# Swaps in a minibinder against a single-stranded DNA-binding protein

Target, single-stranded DNA-binding protein from Tumebacillus: MNQTKVQVEGVLLSDPFPYNSFEEGQEIYLAKFCPNEPLKVLEGSHVQELFLHLGLKLPTGLTEGQRVSVVGALTERRMVTRSGKVSRSGVFQIIVEDLQPAKTE

Starting binder: GPLTPEEEREEILVELMNRSDEEIEEIIRAMGPRAERFYLRMKRKTGMSASAIIFFGRHMNEESKEFLDSLADYVLENLQ

A model of the two together, with the target as the first chain:
């Protein structure tokens, strides 16, 4: 699997919020994000919105409606069902490595 | 092998988490006013997006589980 690193600009659709990840066994911070253009996640497959994984600490200065430039790793997170099995499909997210405000100019 | 009904519902819910919140809300609205009222109550209570509610609802309580099972069943039966 070659490069999963992405650099995309878009708008936050939510404030950062905590999620007690049952799959990861720890609290993480997520936000919903809308890239300027639908983001290719697999060959022939695009998403209009996806989650940003913001890490283990609440980021400051981020709010719904803010335009941001995101650099990170596009990944597919498989989900653990209540029966303990791993889902066949996954939820797409960007594990954020760098996030900067973008100009609204 | 074929998926059990529970496994099939989980796959539907995972796919829904990748859709826009607007698309998810349209589906919920189409399910009818009881489903919509429950969703709006959850959204107001939590402040979460539609896709985030699907994430959390999988593990919250029996009422939320039943809502998500109904959502998945609706999608399976009506939206292919």
């Amino acid at each position: 699997m070659n490069q999963t690193k992405v650099q995309v600009e878009g708008v936050l659709l939510s404030d950062p919020f905590p999620y007690n990840s049952f799959e990861e066994g720890q609290e993480i911070y997520l936000a919903k994000f809308c890239p300027n253009e639908p983001l290719k996640v697999l060959e022939g497959s695009h998403v209009q919105e996806l989650f940003l994984h913001l890490g283990l600490k609440l980021p400051t200065g981020l709010t719904e409606g803010q335009r941001v430039s995101v650099v990170g790793a596009l990944t597919e997170r498989r989900m653990v069902t209540r029966s303990g099995k791993v889902s066949r499909s996954g939820v797409f997210q960007i594990i954020v490595e760098d996030l900067q405000p973008a100009k609204t100019e | 092998g074929p998926l059990t009904p529970e496994e099939e519902r989980e796959e539907i819910l995972v796919e829904l988490m990748n859709r826009s919140d607007e698309e998810i809300e349209e589906i919920i609205r189409a399910m009818g006013p009881r489903a919509e009222r429950f969703y709006l109550r959850m959204k107001r209570k939590t402040g979460m997006s539609a896709s985030a509610i699907i994430f959390f609802g999988r593990h919250m309580n029996e009422e939320s589980k039943e809502f998500l099972d109904s959502l998945a069943d609706y999608v399976l039966e009506n939206l292919q």

All structures and effects on binding described here came from computation, not experiment.

## Glu15Arg

Glu15, in the binder's helix 1, had no lasting contact with the target. In the presence of Glu15Arg, predicted binding was enhanced, and this mutant became the incumbent, the design to beat. The arginine hydrogen-bonded to target Ser89, probably helped by its longer reach.

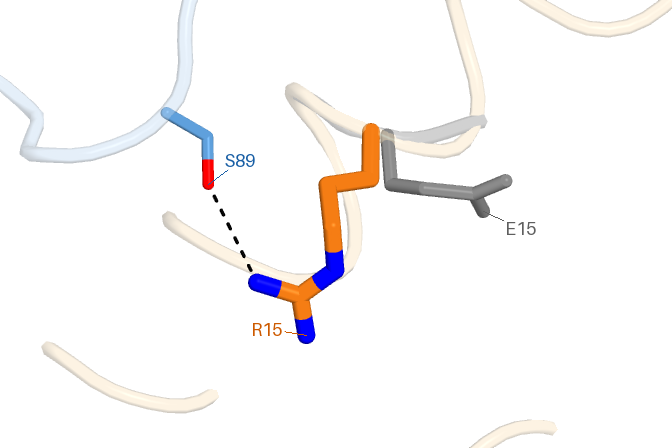
Glu15Arg beside target Ser89, with the old side chain gray, the new one orange and the target blue. Each close-up shows one of several predicted models, with close polar atoms joined by dashes; only those that persist from model to model count as bonds in the text.

## Glu10Ser and Asn18Val

In binder helix 1, Glu10 lay against target Thr81 and formed a salt bridge with Arg82, while Asn18 hydrogen-bonded to the backbone of target Gly90 and Phe92. This mutant was dropped, its predicted binding far worse. No reliable pose emerged. Serine lacks the charge and valine the hydrogen-bonding amide, so either loss could have been responsible.

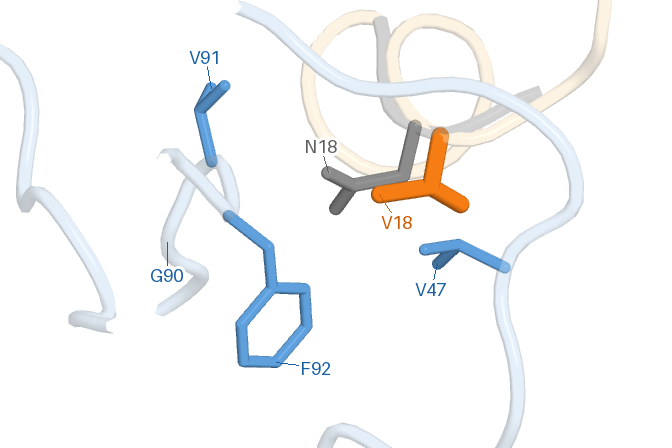
Asn18Val laid onto the earlier pose, near target Val47, Gly90, Val91 and Phe92.

## Arg19Asp and Asp69Ser

The binder's loop residue Arg19 grazed target Lys32, and its Asp69, in helix 5, paired with target Arg82. The prediction placed this mutant far below the incumbent, without a trustworthy pose. Removing a charge partner of Arg82 was one plausible cause, though reversing the loop's charge may also have mattered.

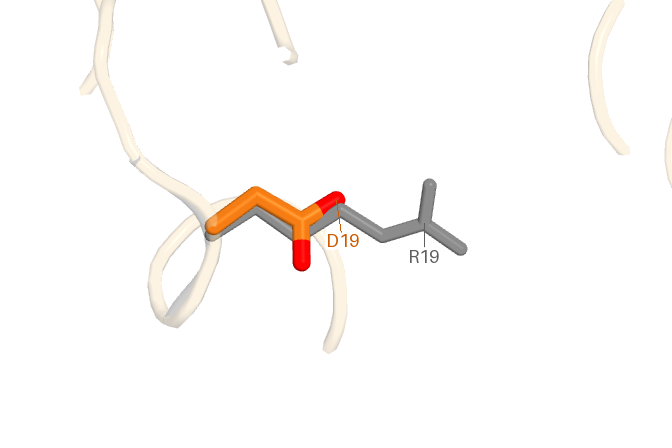
Arg19Asp laid onto the earlier pose, with no target residue close enough to draw.

## Phe55Leu

Phe55, in binder helix 4, rested against target Tyr19, Leu30, Phe51 and Met79. The Phe55Leu swap increased predicted affinity and was carried forward. Leucine retained only Tyr19, while binder Arg15 settled against target Ser89. The contacts did not readily explain the gain; perhaps the rigid ring had fitted awkwardly.

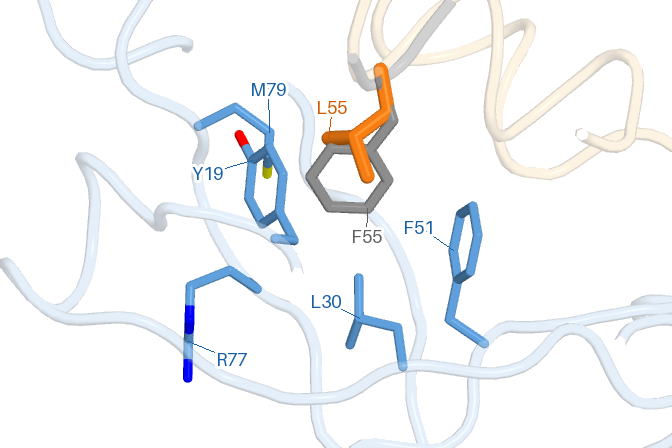
Phe55Leu among target Tyr19, Leu30, Phe51, Arg77 and Met79.

## Glu11Ser, Glu23Lys, Arg58Leu and Lys65Asn

Binder Glu11 (helix 1) hydrogen-bonded to target Arg88 and Ser89, and binder Glu23 (helix 2) brushed Gln48. Arg58 (helix 4) bonded to the target's own Glu23 and Val80 backbone, while Lys65 (helix 5) leaned on Arg82. With these swaps included, the binder was predicted to underperform the incumbent.

Asn65 hydrogen-bonded to target Arg82 and binder His59 to target Tyr19, but Ser11 and Leu58 made only glancing contact, Lys23 made no steady one, and Arg15 lost its Ser89 bond. The polar losses probably outweighed the gains.

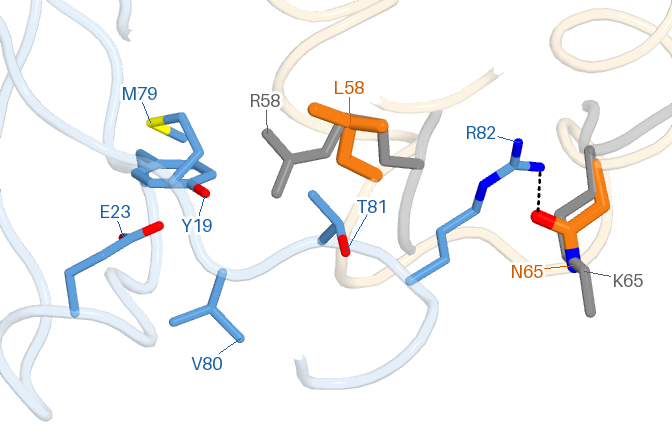
Arg58Leu and Lys65Asn near target Tyr19, Glu23, Met79, Val80, Thr81 and Arg82.

## Ser20Thr

Ser20, in the loop after binder helix 1, touched target Glu49. With Ser20Thr made, the binder was expected to bind about equally well, so the incumbent stayed. Threonine also reached target Gln48, but one added methyl group apparently counted for little.

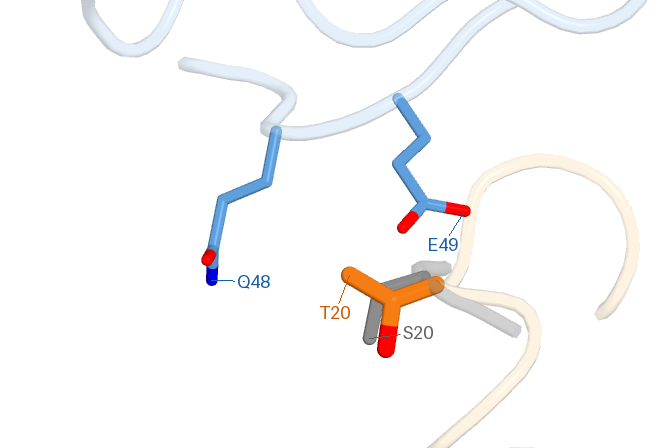
Ser20Thr beside target Gln48 and Glu49.

## Arg15Asp, Asn18Asp, Leu55Phe and His59Arg

In binder helix 1, Arg15 bonded to target Ser89 and Asn18 to the Gly90 and Phe92 backbone. In helix 4, Leu55 touched target Tyr19 and His59 touched Phe22. In the presence of these swaps, predicted binding was greatly diminished.

The binder adopted a different pose. Asp15 paired with target Lys85 and Asp18 with Arg88, Phe55 moved toward target Arg77, and Arg59 bonded to the target's Asn20 backbone. The new salt bridges seemed a poor substitute for the original arrangement.

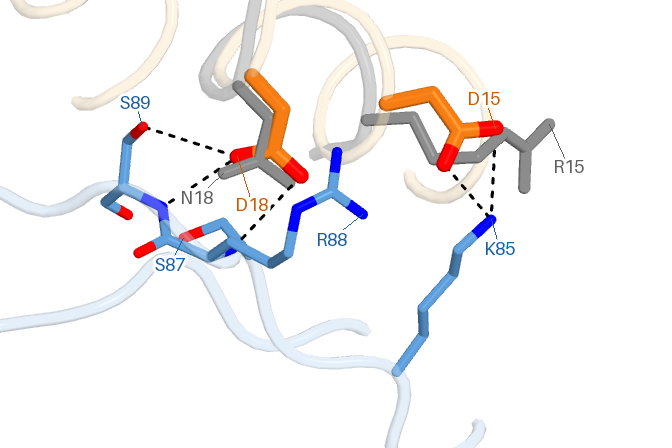
Asn18Asp and Arg15Asp near target Lys85, Ser87, Arg88 and Ser89, with the old binder laid onto the new pose.

## Glu10Asp

Binder Glu10 touched target Thr81 and was salt-bridged to Arg82. The Glu10Asp mutant brought neither predicted gain nor loss and was set aside. Aspartate preserved the bridge and bonded to the Arg82 backbone, suggesting that charge mattered more than length here.

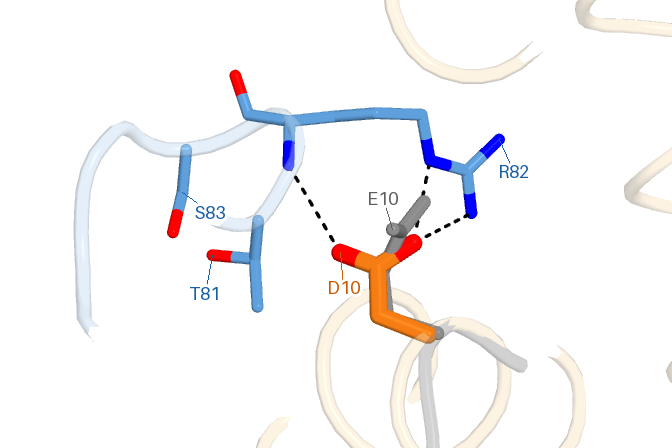
Glu10Asp beside target Thr81, Arg82 and Ser83.

## Glu7Lys, Asn18Thr, Asp21Phe and Leu68Glu

Binder Glu7 (helix 1) paired with target Lys85, Asn18 held the Gly90 and Phe92 backbone, and Asp21 (helix 2) paired with Lys32. Leu68 (helix 5) had no regular partner. The computation put this mutant far below the incumbent and found no dependable pose. Losing the Asn18 amide or placing lysine near target Lys85 could have hurt, but neither was tested alone.

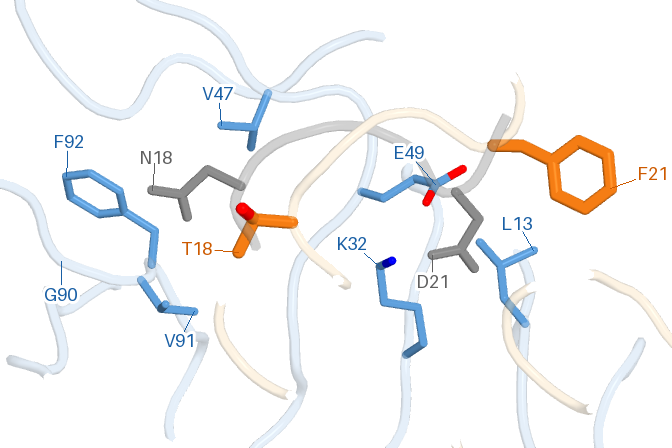
Asn18Thr and Asp21Phe near target Leu13, Lys32, Val47, Glu49 and Gly90 to Phe92.

## Asn18Asp, Arg19Tyr, Ser51Asn and His59Gln

Binder Asn18 bonded to the target backbone, and Arg19 skimmed target Lys32. In helix 4, Ser51 hydrogen-bonded to Lys32 and touched Phe51, while His59 met Phe22. Together the swaps sharply decreased predicted affinity, leaving the pose uncertain. Suspicion again fell on position 18, since aspartate cannot donate hydrogen bonds as asparagine does.

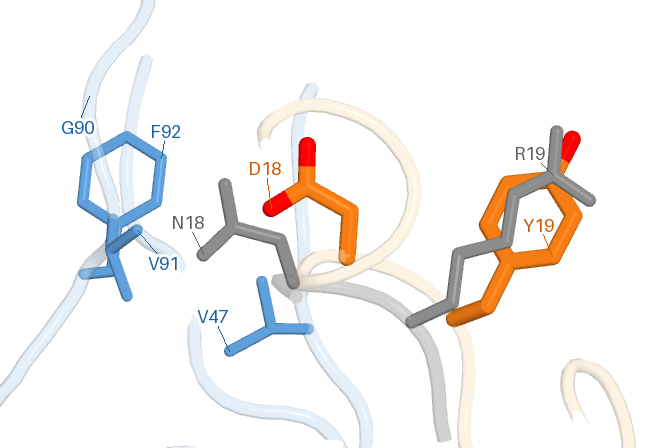
Asn18Asp and Arg19Tyr laid onto the earlier pose, near target Val47, Gly90, Val91 and Phe92.

## Val14Tyr, Arg15Leu, Met17Ile and Asp21Thr

Along binder helix 1, Val14 nestled against target Met79, Ser89 and Gly90, Arg15 bonded to Ser89, and Met17 touched Val91. Asp21 paired with target Lys32. Carrying all four swaps, the binder was expected to fall far short of the incumbent. It had no convincing pose. Tyrosine may have overfilled the valine's space, and leucine could not supply arginine's hydrogen bond.

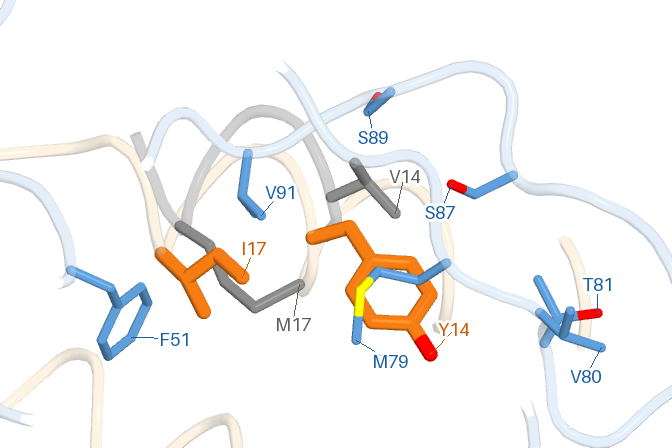
Val14Tyr and Met17Ile near target Phe51, Met79, Val80, Thr81, Ser87, Ser89 and Val91.

## Lys65Ile

Lys65, in binder helix 5, lay alongside target Arg82. With Lys65Ile, the binder was predicted to bind about as well, and the incumbent remained. Isoleucine made the same contact, so lysine's charge seemed dispensable.

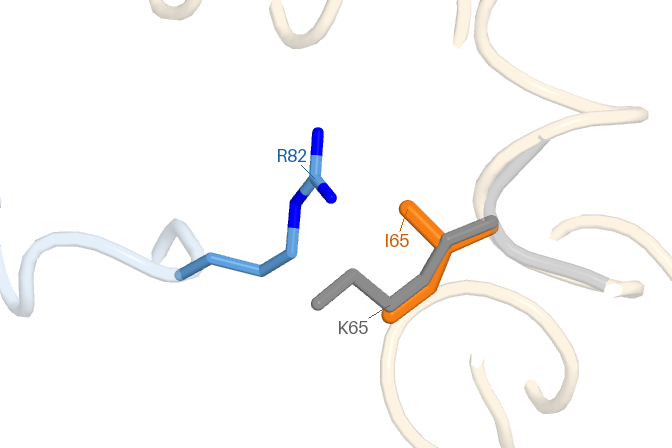
Lys65Ile beside target Arg82.

## Phe56Gln and Lys65Asn

Phe56, in binder helix 4, covered target Phe17 and Tyr19, while Lys65 touched Arg82. In the presence of both swaps, modelled binding was enhanced, giving a new incumbent.

Gln56 hydrogen-bonded to the backbone of target Pro18, and Asn65 to Arg82. Binder Arg58 and His59 also gained bonds, to target Tyr19 and the Val80 backbone respectively. This polar network probably helped, although neither swap could be credited alone.

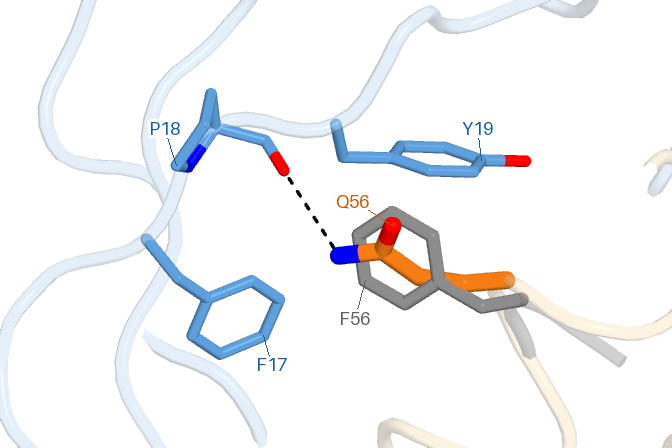
Phe56Gln beside target Phe17, Pro18 and Tyr19.

## Glu10Thr

Binder Glu10 held target Arg82 by a salt bridge and a bond to its backbone. The Glu10Thr mutant was dropped, with weaker predicted binding. Threonine kept only target Thr81. Binder Glu6 moved in to bond to that target loop, but Arg15 and Arg58 lost polar contacts. Since aspartate had been tolerated, the missing negative charge was the likely cause.

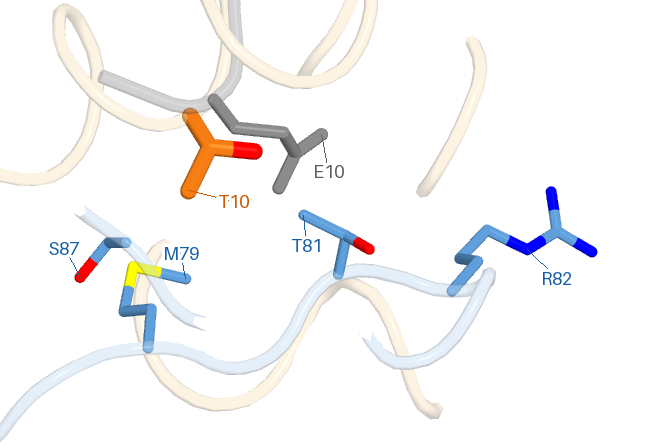
Glu10Thr near target Met79, Thr81, Arg82 and Ser87.

## Glu7Gly, Ser20Thr, Asp21Phe and Ala52Ile

Binder Glu7 paired with target Lys85, and Ser20 touched Glu49. Asp21 paired with target Lys32 but sat near the like-charged Glu49, and Ala52 (helix 4) touched target Phe17. The prediction placed this mutant above the incumbent, and all four swaps were kept.

Gly7 gave up its contact, Thr20 added target Gln48, and Phe21 lay against target Leu13 and Lys32 while retaining a main-chain bond to Glu49. Ile52 met target Phe17, now joined by Leu55 and Gln56. Added hydrophobic contact and relief of charge repulsion plausibly outweighed the lost salt bridges. Asp21Phe had also appeared in a much poorer mutant, so its own contribution remained uncertain.

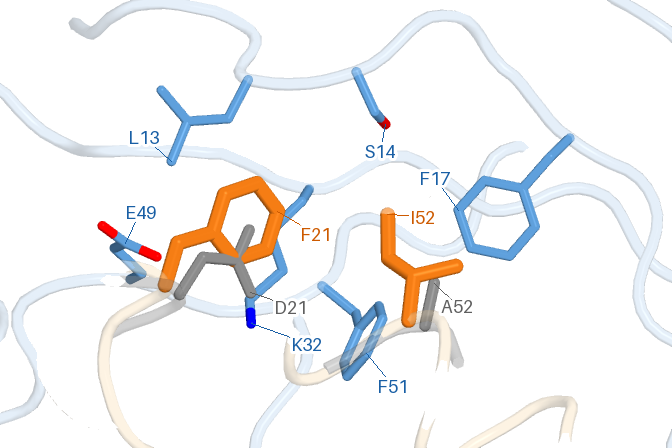
Asp21Phe and Ala52Ile near target Leu13, Ser14, Phe17, Lys32, Glu49 and Phe51.

## Glu10Phe and Glu11Ala

Binder Glu10 paired with target Arg82, while Glu11 hydrogen-bonded to Ser89 and the Arg88 backbone. These swaps greatly decreased predicted affinity. The pose shifted: Phe10 grazed target Tyr19 and Glu23, Ala11 met Met79, and the binder's N-terminus released Arg88. The two carboxylates had probably held helix 1 in register.

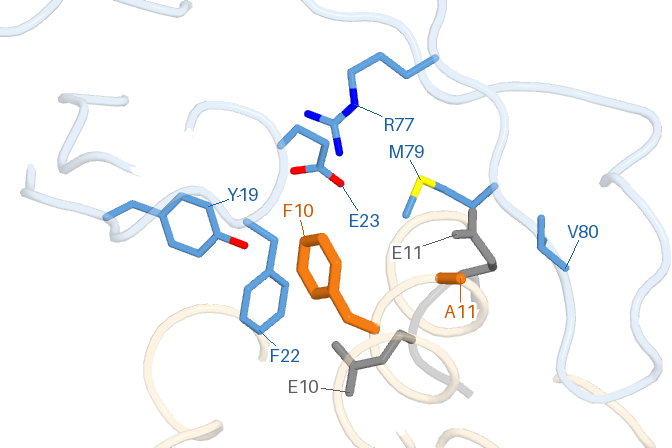
Glu11Ala and Glu10Phe near target Tyr19, Phe22, Glu23, Arg77, Met79 and Val80, with the old binder laid onto the new pose.

## Leu55Arg

Binder Leu55 touched target Phe17, Tyr19 and Phe51. With Leu55Arg included, predicted binding tracked the incumbent closely, and leucine stayed. Arginine stretched across target Tyr19, Leu30, Phe51 and Met79 and hydrogen-bonded to Gln93. The cost of burying a charge may have offset those gains.

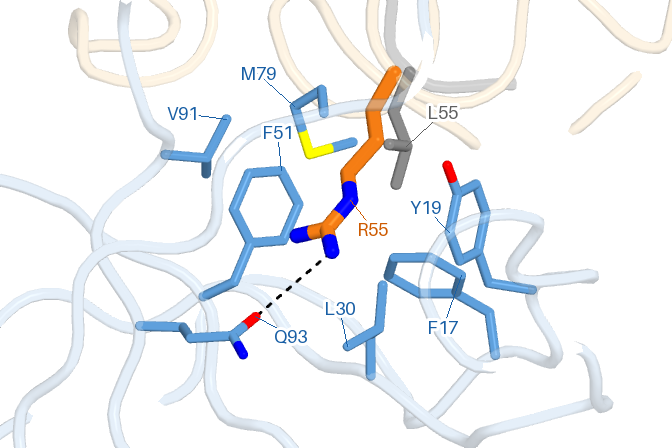
Leu55Arg among target Phe17, Tyr19, Leu30, Phe51, Met79, Val91 and Gln93.

## Asn65Ser

Binder Asn65 hydrogen-bonded to target Arg82. With Asn65Ser made, expected binding was about equal, and the incumbent stood. Serine bonded to Arg82 through both side chain and backbone, apparently filling the same role.

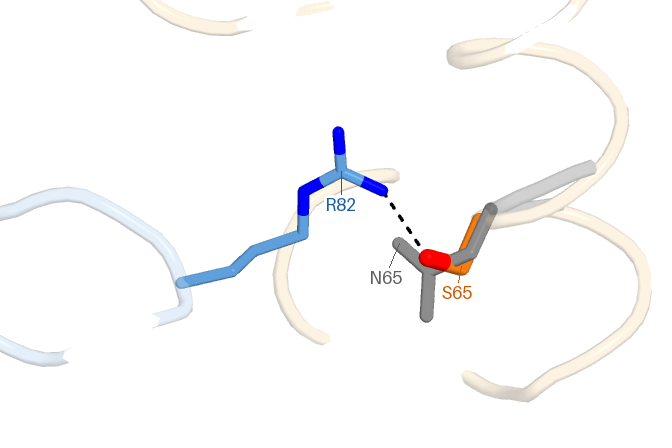
Asn65Ser beside target Arg82.

## The resulting binder

The best design carried Glu7Gly, Glu15Arg, Ser20Thr, Asp21Phe, Ala52Ile, Phe55Leu, Phe56Gln and Lys65Asn. It was predicted to bind far better than the start, with a confidently modelled interface.

Final binder: GPLTPEGEREEILVRLMNRTFEEIEEIIRAMGPRAERFYLRMKRKTGMSASIIILQGRHMNEESNEFLDSLADYVLENLQ

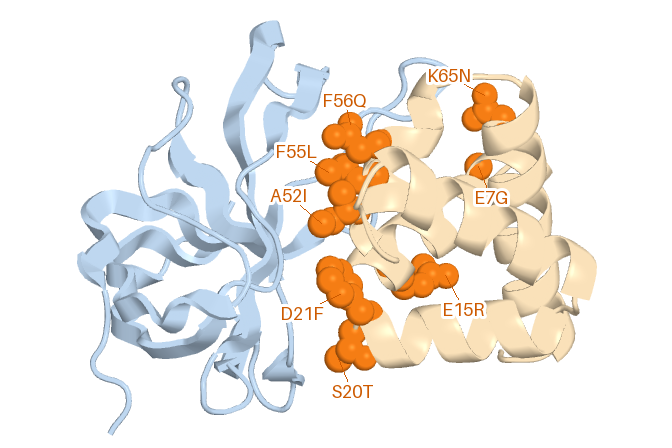
The final complex, with the target pale blue, the binder pale orange and side chains that differ from the start as orange spheres.

## What this target wants from a binder

The predictions favored a polar grip on the target's loop from Thr81 to Gly90: an acid at binder position 10 for Arg82, Glu11 for Arg88 and Ser89, and Arg15 for Ser89. The best design also kept compact Val14, Asn18 against the target backbone, and Arg58 and Asp69 as charge partners for target Glu23 and Arg82, although these, like Glu11, were changed only in combinations.

On the target's strands, the predictions preferred leucine to phenylalanine at binder position 55, with arginine also tolerated. Phe21 against target Leu13, Ile52 against Phe17 and Gln56 bonding to the Pro18 backbone each arrived within a favorable group. Binder positions 20 and 65 accepted some variety.

The changes to avoid, by these predictions, were removing the acid at position 10 and stripping several polar contacts at once. Replacing Asn18 also looked risky: every mutant that did so, always alongside other swaps, was predicted to bind far worse.